# An antibody Fv against a DUF2642 domain-containing protein

## The starting design and how it sits

The starting design is an antibody Fv whose heavy and light chains both rest against the target, a DUF2642 domain-containing protein from Paenibacillaceae.

Target: MSSTLSGDLVPLIGSEVTAVTNAFGQLTVIGTLARVGNDYILVSFTDNGFLYEIRVSFANLVYVHANP

Starting design: VH: EVQLLESGGGLVQPGGSLRLSCAASGFSSDYDGMSWVRQAPGKGLEWVSSIFSDASREYYADSVKGRFTISRDNSKNTLYLQMNSLRAEDTAVYYCARDNSYSDDDFDPFLVWGQGTTVTVSS VL: QAVLTQPASLSASPGASASLTCTLRSGISVLTKTVYWYQQKPGSPPQYLLRYLSDSDKQQGSGVPSRFSGSKDASANAGILLISGLQSEDEADYYCMILHRGKLVFGGGTKLTVL

All structures and changes in binding described here come from computational prediction, with no laboratory measurement. Binder residues carry H: for the heavy chain or L: for the light chain, and target residues have no prefix. Numbering runs sequentially along each chain rather than following an antibody scheme.

In CDR-H2, H:F52, H:R57 and H:Y59 lie against the target's helical stretch around G7 and V10. CDR-H3 sets H:F107 against V10 and I13, while H:D106 forms a salt bridge with R35. The light chain covers neighbouring strands and loops, with CDR-L1 near T32 and S44 to T46, CDR-L2 near R35 and E53, and CDR-L3 beside P11 and I13.

## F to Y at position H:52

Replacing F with Y at H:52 leaves predicted binding about the same. The phenylalanine rests against S6, G7 and V10, whereas the tyrosine keeps only G7. The smaller footprint carries no evident cost, and the starting design stays in place.

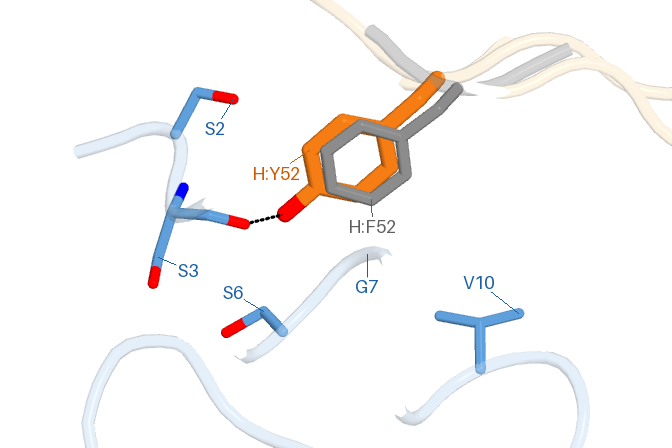
F to Y at position H:52 near S6, G7 and V10, with the old side chain in gray, the new one in orange and target residues in blue. These views use one predicted model apiece and draw its polar contacts as dashes; the text counts only contacts that most of the models share.

## R to Q at position H:57

With Q in place of R at H:57, the variant is expected to be a weaker binder. The arginine lies against G7 and forms a salt bridge with D8. Glutamine, shorter and neutral, only grazes D8, and H:Y59 loses its hydrogen bond to the G7 backbone. The charge pair probably helps hold this loop against the helix, and arginine stays.

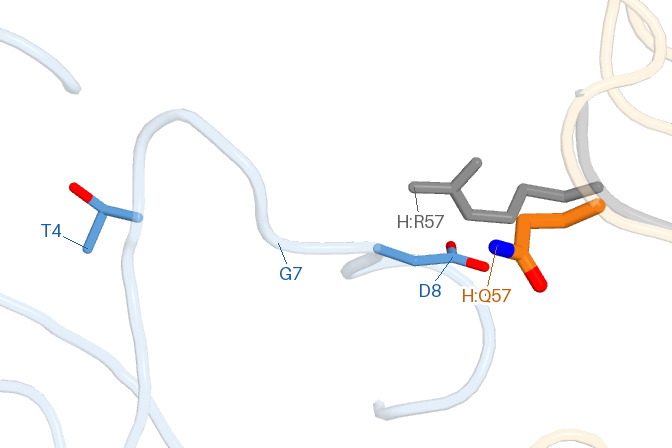
R to Q at position H:57, beside target T4, G7 and D8.

## F to L at position H:107

Changing F to L at H:107 also gives a weaker predicted binder. The phenylalanine covers V10 and I13 while its backbone hydrogen-bonds to that of V36. Leucine loses these contacts and merely brushes R35 and V36. Farther away, L:L53 gains contact with L51 and L:S56 loses its hydrogen bond to E53. Being hydrophobic is apparently not enough here: the ring's reach and shape may be what seats the backbone.

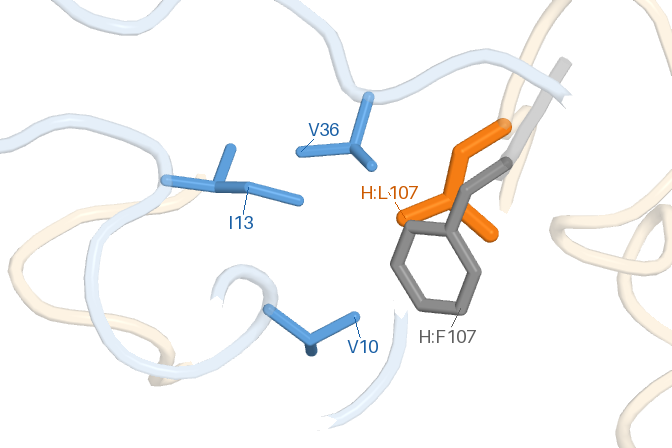
F to L at position H:107, with target V10, I13 and V36.

## F to S at position H:52

The variant with S instead of F at H:52 is expected to bind about as well as the starting design, and is not adopted. Serine gives up the packing against S6, G7 and V10 and finds no lasting contact of its own. A residue can evidently sit in an interface while contributing little to it.

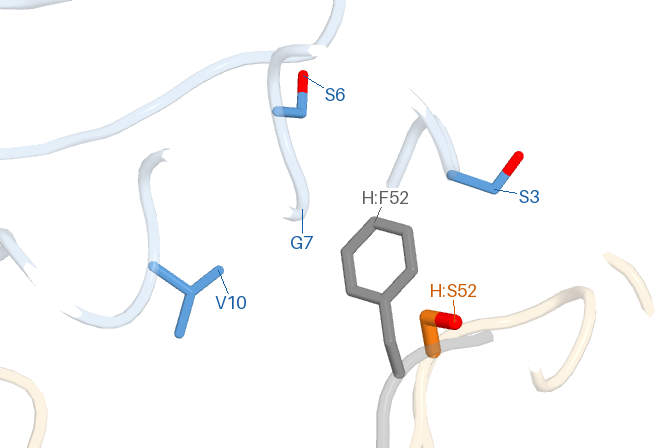
F to S at position H:52, near target S3, S6, G7 and V10.

## D to G at position H:105

Replacing D with G at H:105 is expected to make a stronger binder, and this variant becomes the best design so far. The aspartate's backbone hydrogen-bonds to that of N38, while glycine only skims G37 and N38. The gains appear next door, where H:D106 now packs against R35 and H:D108 forms a salt bridge with it. Glycine permits backbone angles that other residues resist, so it may let the loop settle around R35.

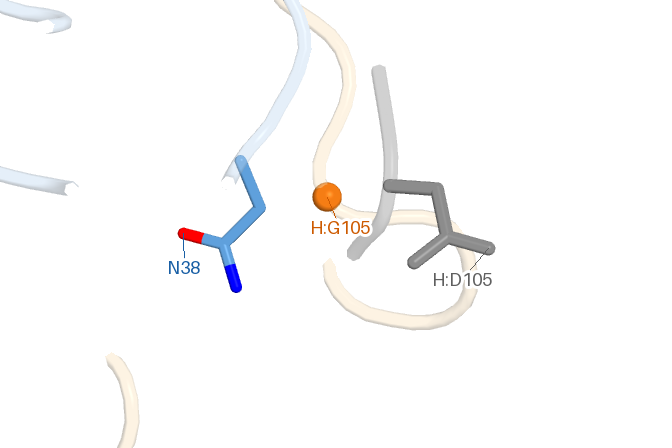
D to G at position H:105, beside target N38.

## S to R at position L:54

A much weaker binder is expected when S becomes R at L:54. The serine hydrogen-bonds to E53, and arginine might seem a natural partner for that acid. Yet the variant cannot be placed reliably on the target, so there are no new contacts to interpret. One possibility is that the long side chain lacks room. Serine is retained.

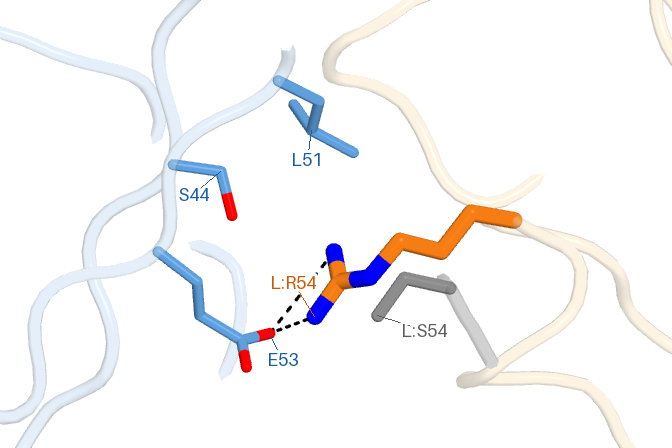
S to R at position L:54, with target S44, L51 and E53.

## D to Q at position H:108

Exchanging D for Q at H:108 makes a far weaker predicted binder than the best design so far. The salt bridge to R35 disappears, and glutamine makes no stable contact with the target. H:D106 and L:R51 also stop packing against R35, which suggests a disturbance of the whole arrangement around that arginine.

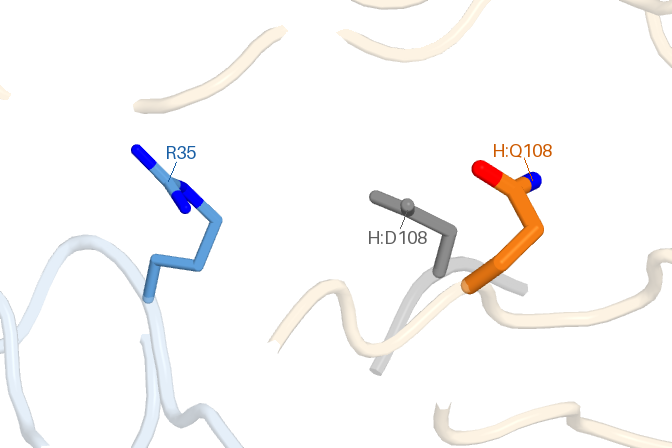
D to Q at position H:108, beside target R35.

## D to W at position H:108

With W replacing D at H:108, the design is expected to be a weaker binder, so aspartate stays. Tryptophan loses the R35 salt bridge without engaging the target itself. Its neighbour H:F107 lets go of V10, I13 and the V36 backbone, and new backbone hydrogen bonds from L:R101 and L:G102 to I13 do not appear to compensate. Both replacements at H:108 unsettle other residues, so the small acid may help organize the loop.

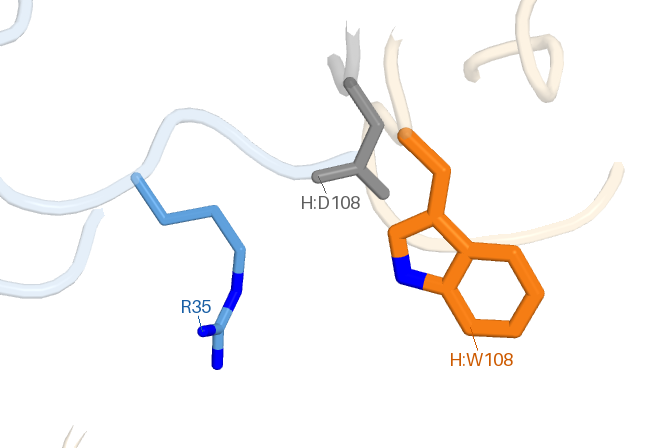
D to W at position H:108, beside target R35.

## L to F at position L:31

Putting F in place of L at L:31 weakens predicted binding. Leucine rests against T46, whereas phenylalanine makes only glancing contact with T46 and L51. A larger side chain does not guarantee more packing, and the flat ring probably fits this spot less well. Leucine is kept.

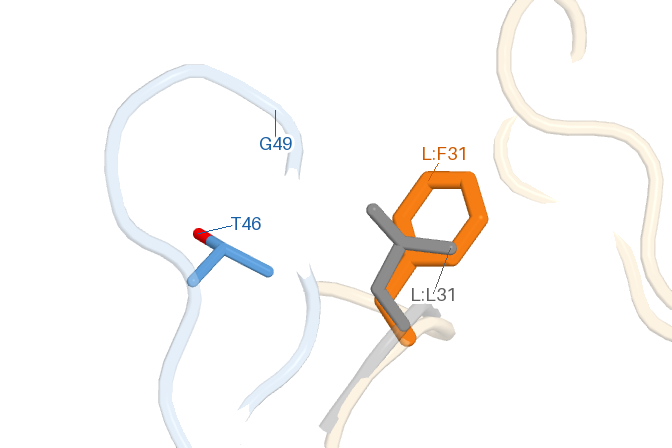
L to F at position L:31, near target T46 and G49.

## F to G at position H:52

Going from F to G at H:52 leaves expected binding essentially unchanged, and the replacement is not carried forward. Contact with G7 and V10 vanishes with the side chain. H:D106 also loses its packing against R35, and H:D108 its salt bridge. The ring again looks dispensable, and the H:D108 bridge seems unlikely to be the whole reason that aspartate matters.

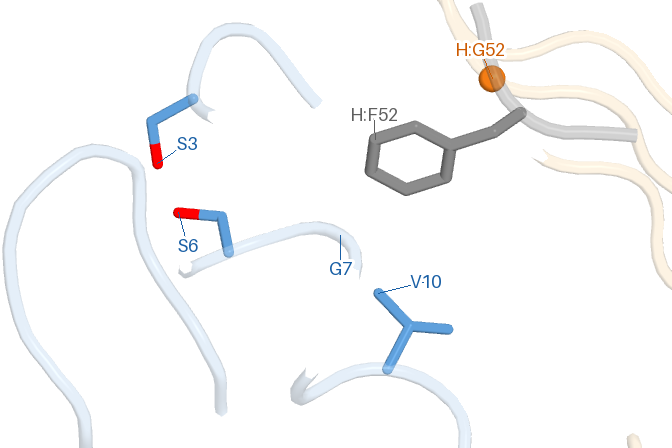
F to G at position H:52, with target S3, S6, G7 and V10.

## F to Y at position H:52, with H:G105 present

The F to Y replacement at H:52, now made alongside H:G105, is expected to give neither a stronger nor a weaker binder. Phenylalanine touches G7 and V10 here, while tyrosine lies against S3, S6 and G7. The ring changes partners without apparent benefit, so phenylalanine remains.

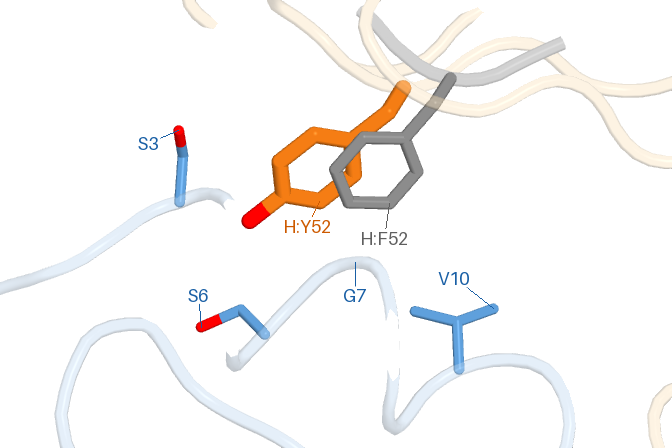
F to Y at position H:52, near target S3, S6, G7 and V10.

## L to V at position L:53

Shortening L to V at L:53 is expected to produce a much weaker binder. In the best design so far, the leucine only lightly touches A34, L42, L51 and E53. With valine, no dependable arrangement of the complex emerges. Such light contacts do not explain so large a loss, although leucine may fill a shallow, mostly hydrophobic patch that the shorter, beta-branched valine cannot.

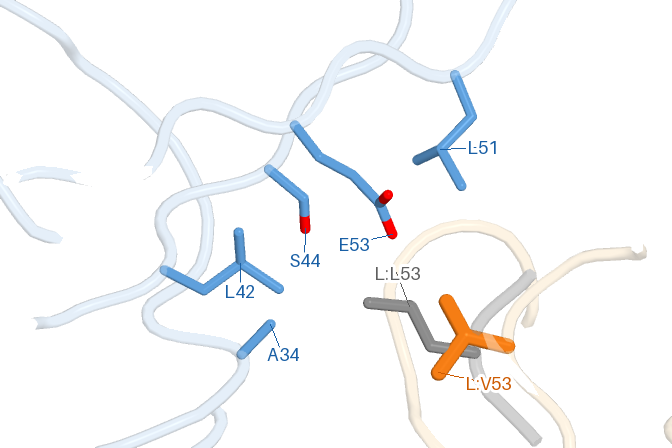
L to V at position L:53, among target A34, L42, L51 and E53.

## D to I at position H:106

Predicted binding falls sharply when D becomes I at H:106. The aspartate packs against R35 and Y40, forming a salt bridge with the former and a hydrogen bond with the latter. Isoleucine can make neither polar interaction and only grazes V36 and G37, while H:F52 loses touch with V10. This site appears to call for a carboxylate, and aspartate stays.

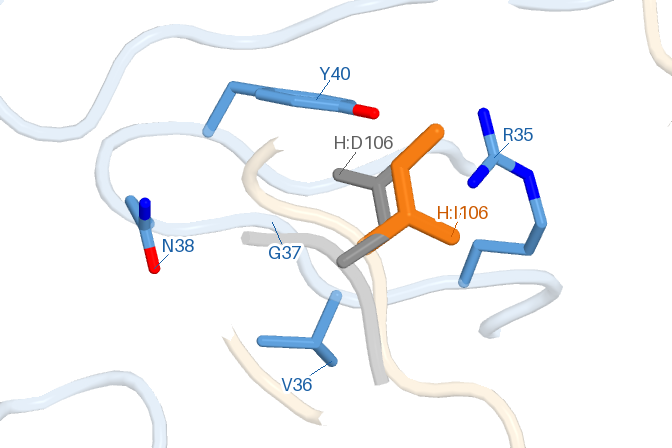
D to I at position H:106, with target R35, V36, G37 and Y40.

## F to Y at position H:107

With Y replacing F at H:107, the variant is expected to be a stronger binder and becomes the best design so far. Tyrosine preserves the packing against V10 and I13 and the backbone hydrogen bond with V36, while H:D108 loses its salt bridge to R35. These contacts do not account for the gain. Together with the leucine variant, however, the result suggests that this position favors an aromatic ring.

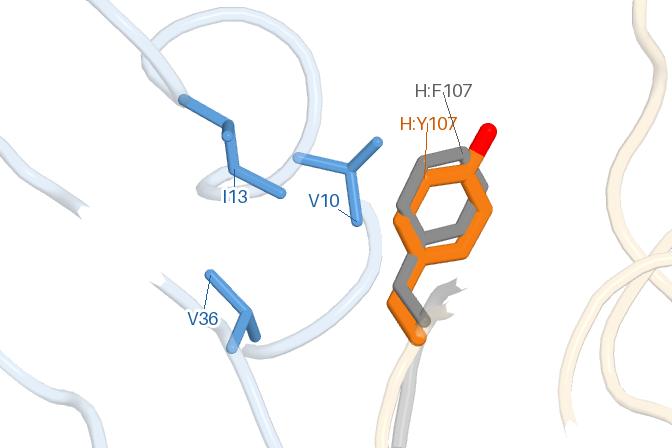
F to Y at position H:107, with target V10, I13 and V36.

## D to S at position L:57

Changing D to S at L:57 gives a stronger predicted binder, and the replacement joins H:G105 and H:Y107 in the best design so far. The aspartate forms a salt bridge with R35 but also sits near the negatively charged E53. Serine only brushes R35, L42 and E53. Meanwhile, H:D108 regains its bridge to R35, L:Y36 hydrogen-bonds to R35, and H:D106 packs against G37. Removing the charge probably relieves repulsion from E53 while other residues take over at R35.

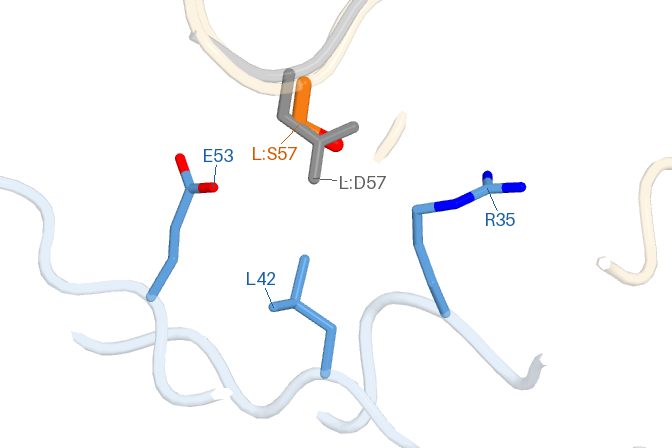
D to S at position L:57, near target R35, L42 and E53.

## Y to S at position H:31

Replacing Y with S at H:31 makes no clear difference to expected binding, and tyrosine is kept. Neither side chain holds a persistent contact with the target, which fits the outcome. H:D106 loses its packing against G37 at no apparent cost.

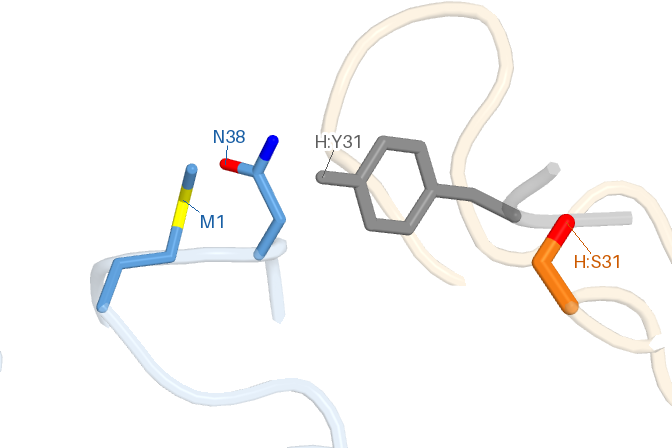
Y to S at position H:31, with target M1 and N38.

## F to Y at position H:52, with H:G105, H:Y107 and L:S57 present

In this setting, F to Y at position H:52 yields a binder of similar predicted strength. The phenylalanine lies against S3 and G7, and the tyrosine against G7 and V10. The ring seems to have several comparable resting places, and the best design so far is unchanged.

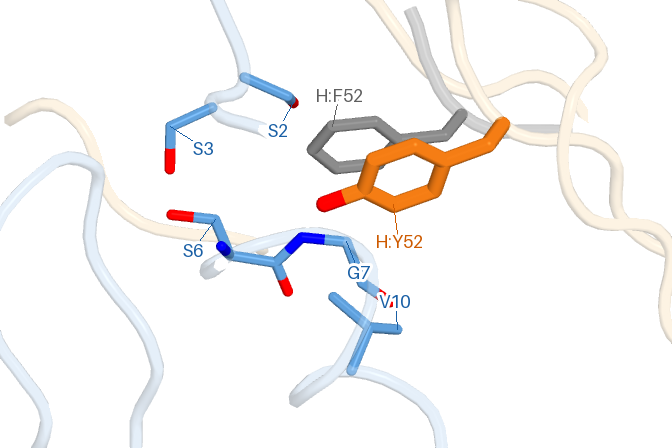
F to Y at position H:52, beside target S3, S6, G7 and V10.

## R to N at position L:101

The variant with N in place of R at L:101 is expected to bind about as well as the best design so far, and is not adopted. Arginine skims P11, I13, G14 and S15, whereas asparagine makes a hydrogen bond to S15. Such a bond may bring little net gain when it replaces bonds to water.

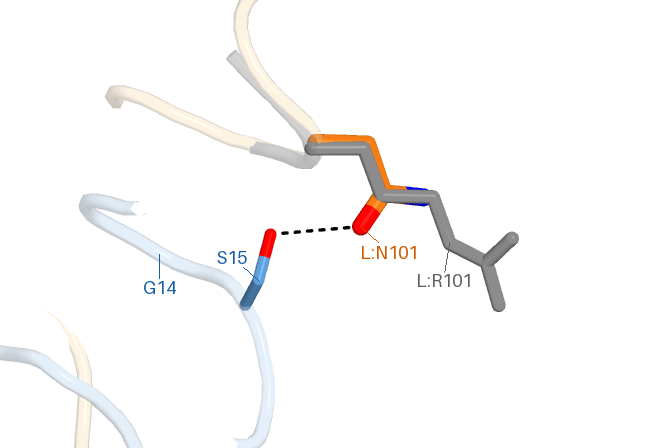
R to N at position L:101, beside target G14 and S15.

## The resulting design

The best design overall carries D to G at position H:105, F to Y at position H:107 and D to S at position L:57. It is expected to be a much stronger binder than the starting design, though confidence in its modelled interface is moderate.

Final design: VH: EVQLLESGGGLVQPGGSLRLSCAASGFSSDYDGMSWVRQAPGKGLEWVSSIFSDASREYYADSVKGRFTISRDNSKNTLYLQMNSLRAEDTAVYYCARDNSYSDGDYDPFLVWGQGTTVTVSS VL: QAVLTQPASLSASPGASASLTCTLRSGISVLTKTVYWYQQKPGSPPQYLLRYLSDSSKQQGSGVPSRFSGSKDASANAGILLISGLQSEDEADYYCMILHRGKLVFGGGTKLTVL

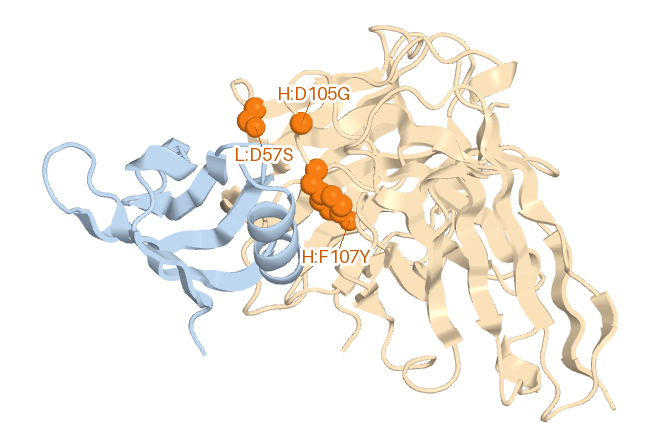
The whole final complex, with the target in pale blue, the binder in pale orange and the side chains that differ from the start as orange spheres.

## What this target wants from a binder

The predictions favor a CDR-H3 that engages both R35 and the hydrophobic patch at V10 and I13. That means a flexible glycine at H:105, aspartates at H:106 and H:108, and an aromatic ring at H:107, preferably tyrosine. In CDR-H2, they favor arginine at H:57, opposite D8.

On the light chain, they favor small, neutral, polar side chains near E53, with serine at both L:54 and L:57, and leucine at L:31 and L:53. Positions H:52, H:31 and L:101 tolerate the replacements tried but gain nothing clear from them.

The predictions argue against neutral replacements at H:57, H:106 or H:108, against shortening the hydrophobic side chains at H:107 or L:53, and against adding bulk at L:31 or L:54. They also disfavor an acid at L:57, where pairing with R35 brings a negative charge close to E53.